User: The target is an RND transporter from Burkholderiales, possibly a single domain of it.

Target sequence: MGNMESGEMGKMDHGAMGQQSSSMIPGEVKKIQKDTGKITLKHGPMKDLNMPAMTMVFRVKDPAMLSNIKVGDQVNFMAEKANGALVVTAIEVAK

Starting nanobody, numbered sequentially: QVQLQESGGGLVQPGGSLRLSCAASGTDIEDDIMGWYRQAPGKERELVASIDNDGDINYAESVEGRFTISRDNVKNTLYLQMNSLKPEDTAMYYCRDMITNSWGQGTQVTVSS

The predicted pose of the binder on its target:
């Protein structure tokens, strides 16, 4: 039970990443590979991974997530560790 | 359960090369996203290179074109070939299995004239 009132325990702490409700991470779409279900994101810091803000390739859980996203979009996303990779489980264009 | 042992660090002059190795046990590294991290004195540990199970490779901008991550799945060993080394590359280098959050003990790389 990782549900707190905020749903996000702080922007610097992603300890609930994976199967719990995780904080959304800000990012910018740098590349989309629809054929392989991959997206390259310049993302904000991910402290659980000792990762500064950097650009990294992620898989998407559902290829349909990529339908309304374009290179250059600012997004907010969630990711988890699964099957030997980092997997985006939710992504939305930031307004 | 996962154990990672780095080797290959040392003292080298600017412009030199080193090859780091990370021998793994307790997991097949070809199935995981693996990374090389480094930590310079007084700085945070940071990812410099990664390779995932599909073979997608990412590099920190500061090392792109000079460092090459690779793996030998038969020996279950991760490598970092470091060319054109600069004093700014001086750091303790760590191997990490990014899925299991397992770390090696580190190997020191010192680039100094």
């Amino acid at each position: 039970m990782g549900n707190m009132e905020s749903g996000e325990m702080g922007k610097m702490d992603h300890g609930a990443m994976g199967q719990q409700s995780s904080s959304m991470i800000p990012g910018e779409v740098k590349k989309i590979q629809k054929d392989t279900g991959k997206i390259t994101l310049k993302h904000g810091p991910m402290k659980d991974l000792n990762m500064p803000a950097m650009t990294m390739v992620f898989r998407v859980k559902d290829p349909a997530m990529l339908s309304n996203i374009k290179v250059g979009d600012q997004v907010n996303f969630m990711a988890e560790k699964a099957n030997g990779a980092l997997v985006v489980t939710a992504i939305e264009v930031a307004k | 359960q996962v154990q990672l042992q780095e080797s290959g660090g040392g003292l080298v002059q600017p412009g030199g090369s080193l090859r780091l190795s990370c021998a793994a046990s307790g997991t097949d590294i070809e199935d995981d996203i693996m990374g090389w991290y480094r930590q310079a004195p007084g700085k945070e540990r940071e990812l410099v290179a990664s390779i995932d199970n599909d073979g997608d490779i990412n590099y920190a901008e500061s090392v792109e074109g000079r460092f090459t991550i690779s793996r030998d799945n038969v020996k279950n060993t991760l490598y970092l070939q470091m060319n054109s080394l600069k004093p700014e590359d001086t750091a303790m280098y760590y191997c990490r299995d990014m899925i299991t959050n397992s770390w090696g003990q580190g190997t020191q790389v010192t680039v100094s004239s």

Model: All structures and binding outcomes here are computer predictions, not measurements.

User: The first trial puts glutamine in place of Ser50 and Asp56, and glutamate in place of Arg96. What happens?

Model: Ser50 grazes target Met56, Asp56 salt-bridges target Lys38, and Arg96 hydrogen-bonds to target Leu49's backbone. The variant ranks worse, with no reliable pose. Losing either polar contact could be responsible.

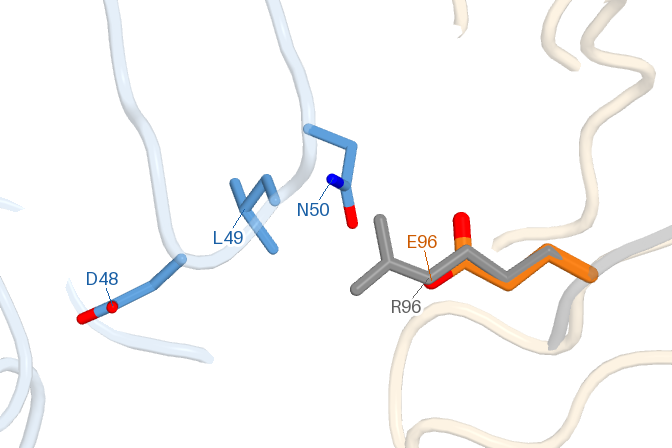
Glutamate in place of Arg96 near target Leu49 and Asn50, with the old side chain gray, the new orange and the target blue. Each close-up shows one of several predicted models, with close polar atoms joined by dashes; a bond that most other predictions lack is treated as absent in the text.

User: What about asparagine in place of Asp54, in CDR2?

Model: Asp54 forms salt bridges with target Lys38 and Arg59. The modelled interaction gets weaker, and the pose is uncertain. Asparagine is similar in size but neutral, so the charge probably matters.

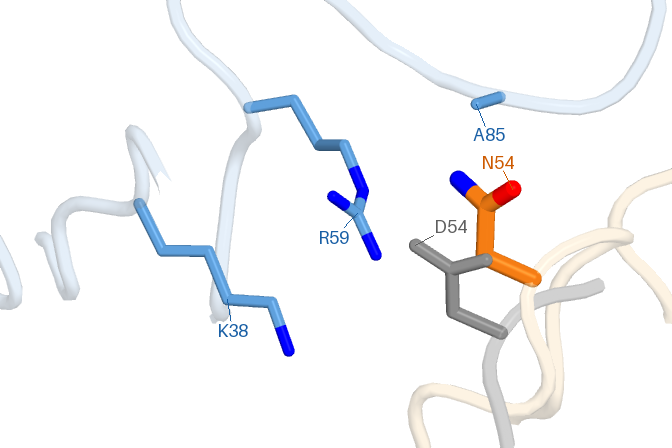
Asparagine in place of Asp54, near target Lys38 and Arg59.

User: Tyrosine in place of Asp54, proline in place of Asp56 and asparagine in place of Arg96?

Model: The aspartates pair with the target's basic patch, Lys38 and Arg59, while Arg96 holds target Leu49. This ranks far worse. No dependable pose emerges, plausibly because several polar anchors go together.

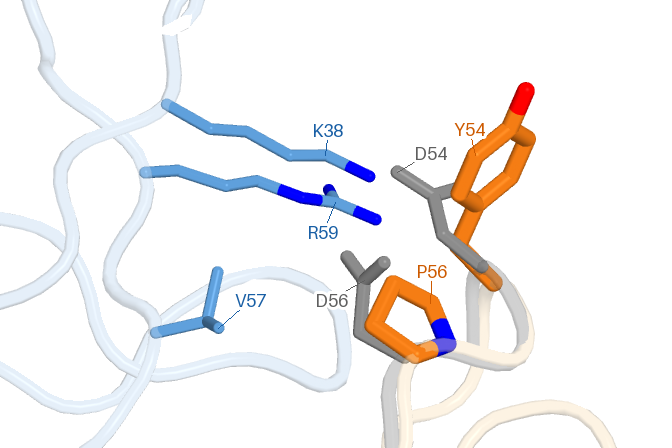
Tyrosine and proline in place of Asp54 and Asp56, near target Lys38 and Arg59.

User: Leucine in place of Ile33, glutamate in place of Asp54 and arginine in place of Met98?

Model: Ile33 lies against target Gly84, Ala85 and Leu86, Asp54 meets the basic patch, and Met98 makes a backbone hydrogen bond with target Lys81. Predicted binding drops sharply despite the retained acid. Without a trustworthy pose, the cause stays open.

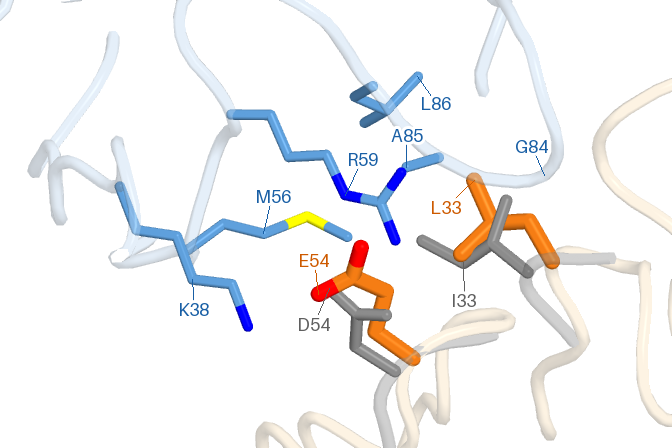
Leucine and glutamate in place of Ile33 and Asp54, near target Leu86, Lys38 and Arg59.

User: Tyrosine in place of Asp56, with phenylalanine in place of Ile99?

Model: Asp56 pairs with target Lys38, and Ile99, in CDR3, rests on target Gly84. The pair ranks worse and has no settled pose. The missing charge or the added bulk might explain it.

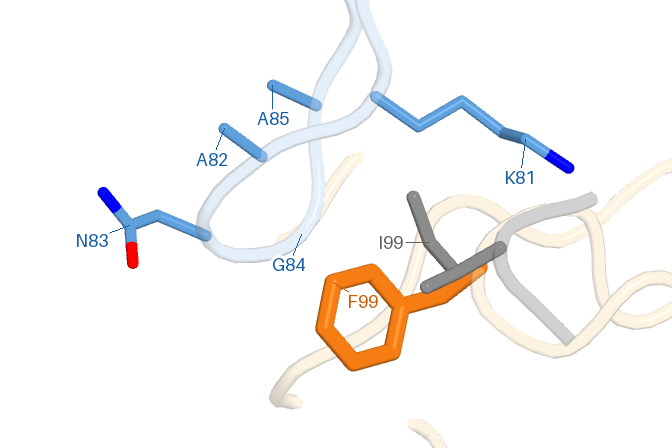
Phenylalanine in place of Ile99, near target Lys81 and Gly84.

User: And just valine in place of Ile99?

Model: This shortens the side chain touching target Gly84 and is predicted to diminish binding. The pose is unclear, but nonpolar reach may count here.

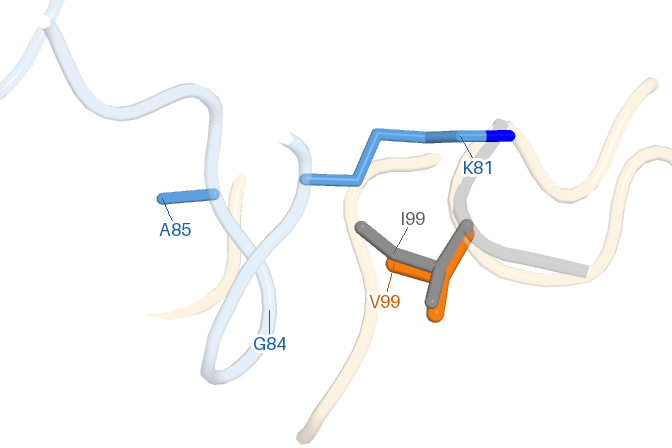
Valine in place of Ile99, near target Gly84.

User: Phenylalanine in place of Ile33, with isoleucine in place of Met98?

Model: Ile33, in CDR1, covers target Gly84 through Leu86, and Met98 bonds to target Lys81 through the backbone. The design ranks far better and becomes the parent sequence. Phe33 gives up Gly84 but reaches target Met51 and Met56, Ile98 keeps the backbone bond, and Arg96 gains a hydrogen bond to target Asn50. An aromatic ring suits flexible, nonpolar methionines, though either change could contribute.

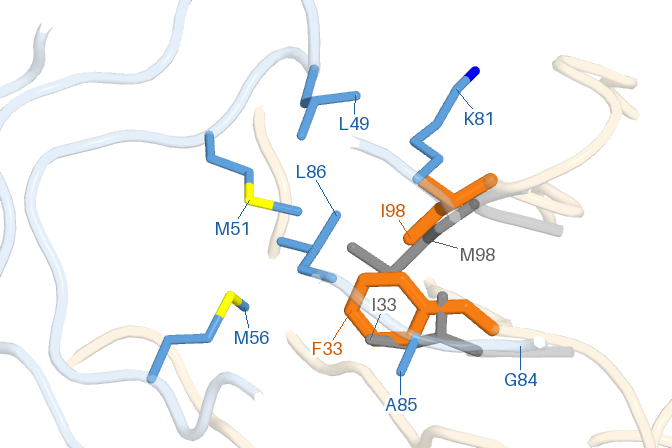
Phenylalanine and isoleucine in place of Ile33 and Met98, near target Met51, Met56 and Lys81.

User: Tyrosine in place of Asp32?

Model: Asp32 only brushes target Gly84. The result ranks worse than the parent sequence. Tyrosine adds no real contact, and binder Arg96 now sits near target Lys81, possibly causing repulsion.

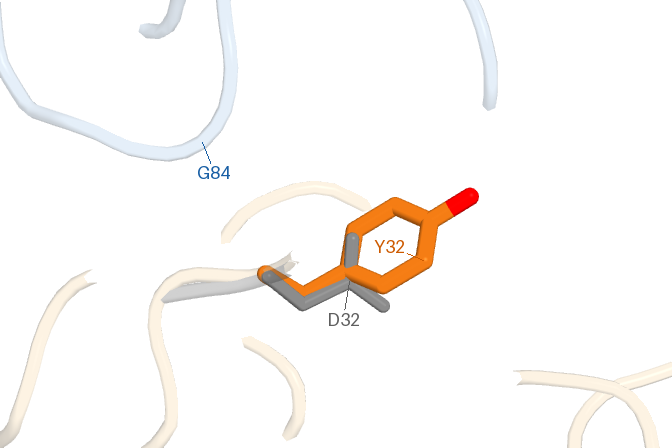
Tyrosine in place of Asp32, near target Gly84.

User: Histidine in place of Asp54?

Model: Asp54 bridges target Lys38 and Arg59, and the modelled interaction gets much weaker without it. Histidine hydrogen-bonds to that arginine and binder Asp56 pairs with it, but binder Asn53 loses its bond there. A mostly neutral ring apparently cannot replace two salt bridges.

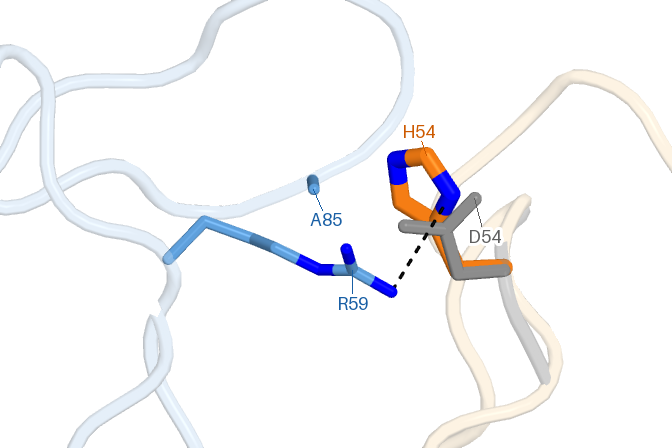
Histidine in place of Asp54, near target Arg59 and Ala85.

User: Tryptophan in place of both Phe33 and Asp56, with serine in place of Ile99?

Model: Phe33 sits against target Met51, Met56, Ala85 and Leu86, Asp56 pairs with target Lys38, and Ile99 touches target Gly84. This ranks far worse, with no credible pose. Crowding, lost charge and lost packing are all possible causes.

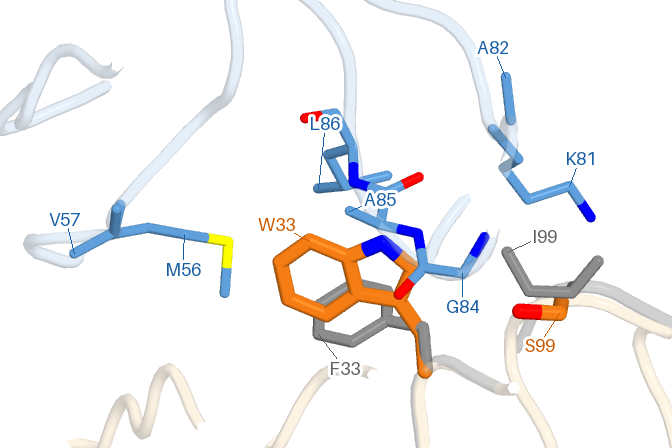
Tryptophan and serine in place of Phe33 and Ile99, near target Met56, Gly84 and Leu86.

User: Threonine in place of Asp32?

Model: Asp32 makes only glancing contact with target Gly84. The change is predicted to boost binding and joins the parent sequence. Threonine touches just as lightly, so the contacts don't explain the gain.

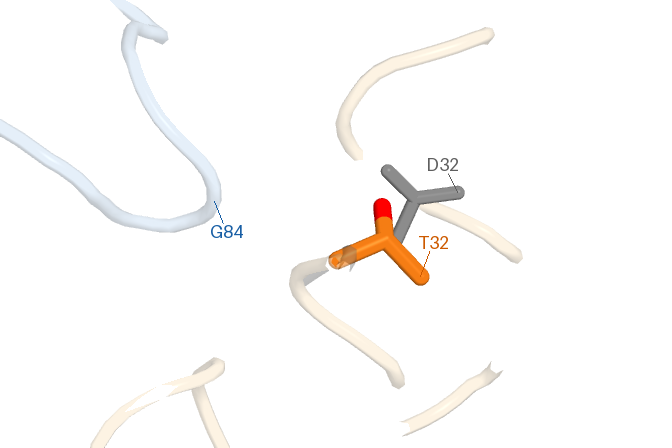
Threonine in place of Asp32, near target Gly84.

User: Valine in place of Thr32, tryptophan in place of Asp54 and phenylalanine in place of Tyr59?

Model: Thr32 skims target Gly84, Tyr59 skims target Met54 and Thr55, and Asp54 engages the basic patch. The trio ranks far worse. Trp54 leans on target Arg59 and Ala85 without salt bridges, and binder Asp52 and Asn53 lose their bonds to that arginine, although Asp56 gains one. The disrupted network is the likeliest cause.

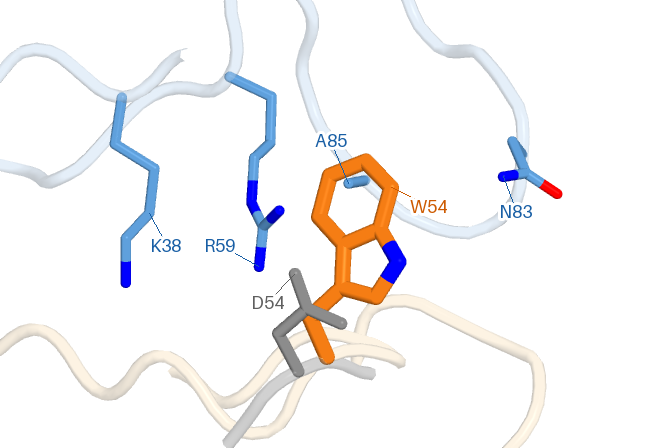
Tryptophan in place of Asp54, near target Lys38, Arg59 and Ala85.

User: Serine in place of Thr32, lysine in place of Arg96 and threonine in place of Ile99?

Model: Thr32 is peripheral, Arg96 hydrogen-bonds to target Leu49 and Asn50, and Ile99 contacts target Lys81 and Gly84. Modelled binding weakens greatly. Lys96 finds no lasting partner, Thr99 hardly reaches the target, and binder Glu46 leaves target Pro52. Positive charge alone seems insufficient at 96, perhaps because lysine lacks arginine's reach and forked hydrogen-bonding tip.

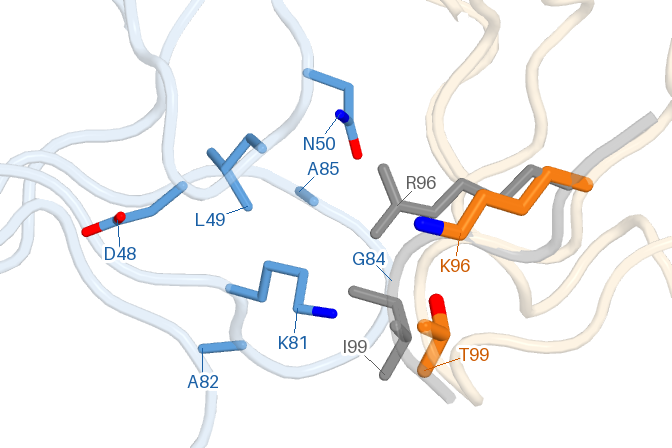
Threonine and lysine in place of Ile99 and Arg96, near target Gly84, Leu49 and Asn50.

User: Asparagine in place of Asp52, alanine in place of Asn58 and methionine in place of Ile99?

Model: Asp52 salt-bridges target Arg59, Asn58 hydrogen-bonds to target Val57's backbone, and Ile99 meets target Lys81 and Gly84. The combination ranks better and is the new parent sequence. Both polar bonds go, as does Arg96's bond to target Asn50, but Met99 additionally reaches target Ala82. Its longer, flexible chain may compensate, though no trial isolates it.

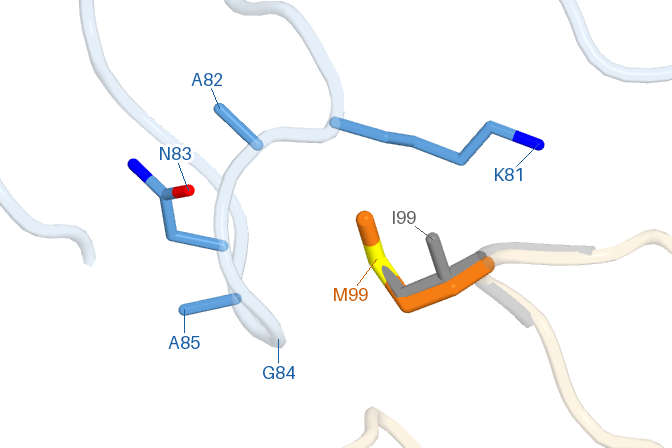
Methionine in place of Ile99, near target Lys81, Ala82 and Gly84.

User: Isoleucine in place of Asp54, glutamate in place of Asp56 and leucine in place of Ile98?

Model: Both aspartates pair with target Lys38, Asp54 also with target Arg59, and Ile98 makes the backbone bond to target Lys81. The modelled interaction gets weaker. Leu98 keeps that bond and Glu56 spans both basic residues, while Ile54 merely rests against the arginine. One acid probably cannot do the work of two.

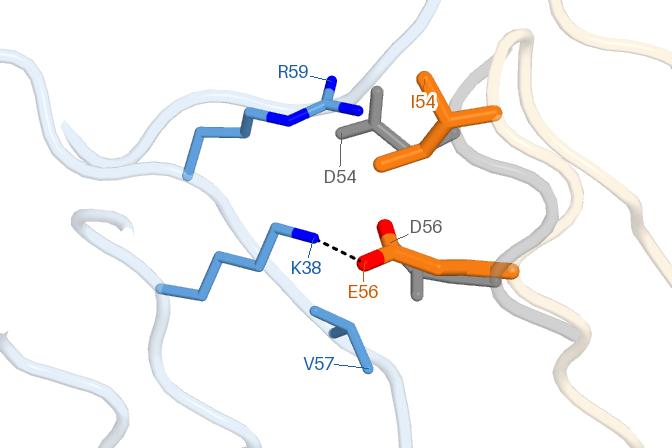
Glutamate and isoleucine in place of Asp56 and Asp54, near target Lys38 and Arg59.

User: Methionine in place of Arg96, phenylalanine in place of Met99 and tyrosine in place of Asn101?

Model: Arg96 bonds to target Leu49, Met99 covers target Lys81, Ala82 and Gly84, and Asn101 has no consistent contact. This ranks far worse. Met96 loses touch with the target, Phe99 gives up Gly84 while gaining a backbone bond to Lys81, and Tyr101 only grazes that lysine. Losing arginine's hydrogen bond plausibly contributes.

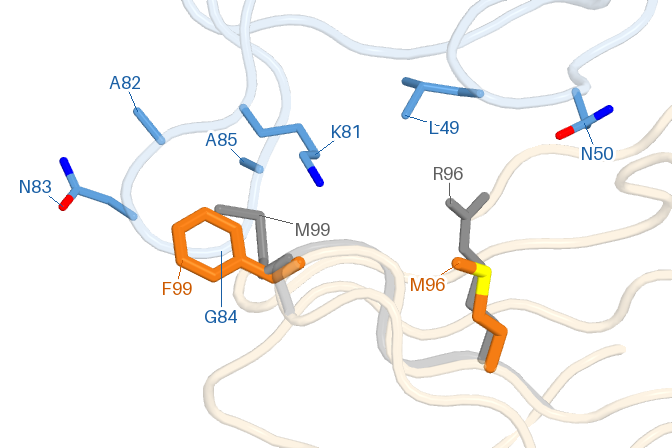
Phenylalanine and methionine in place of Met99 and Arg96, near target Lys81, Ala82 and Leu49.

User: Which design ranks best overall?

Model: The one carrying Thr32, Phe33, Asn52, Ala58, Ile98 and Met99. It ranks far better than the start, with a confidently predicted interface.

Its sequence: QVQLQESGGGLVQPGGSLRLSCAASGTDIEDTFMGWYRQAPGKERELVASINNDGDIAYAESVEGRFTISRDNVKNTLYLQMNSLKPEDTAMYYCRDIMTNSWGQGTQVTVSS

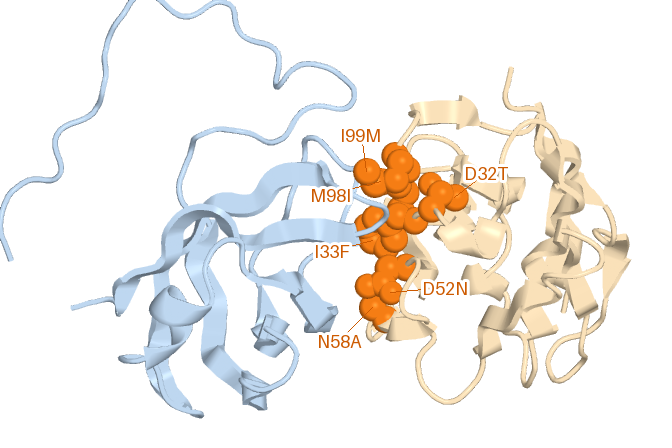
The final complex, with the target pale blue, the binder pale orange and changed side chains as orange spheres.

User: What does this target want from a binder?

Model: The predictions favor aspartates at binder positions 54 and 56 facing the target's Lys38 and Arg59, supported by Asn53's hydrogen bonds. They favor phenylalanine at 33 against target Met51, Met56 and Leu86, arginine at 96 reaching target Leu49's backbone, and a long nonpolar chain at 99 along target Lys81, Ala82 and Gly84. Position 98 binds through its backbone, while framework residues Tyr37, Glu46 and Leu47 cover the target's stretch from Leu49 to Met54.

They disfavor replacing Asp54, shortening residue 99, and tyrosine at 32, where threonine does better. Replacing Asp56 or Arg96 also looks costly, though each is only tested alongside other changes.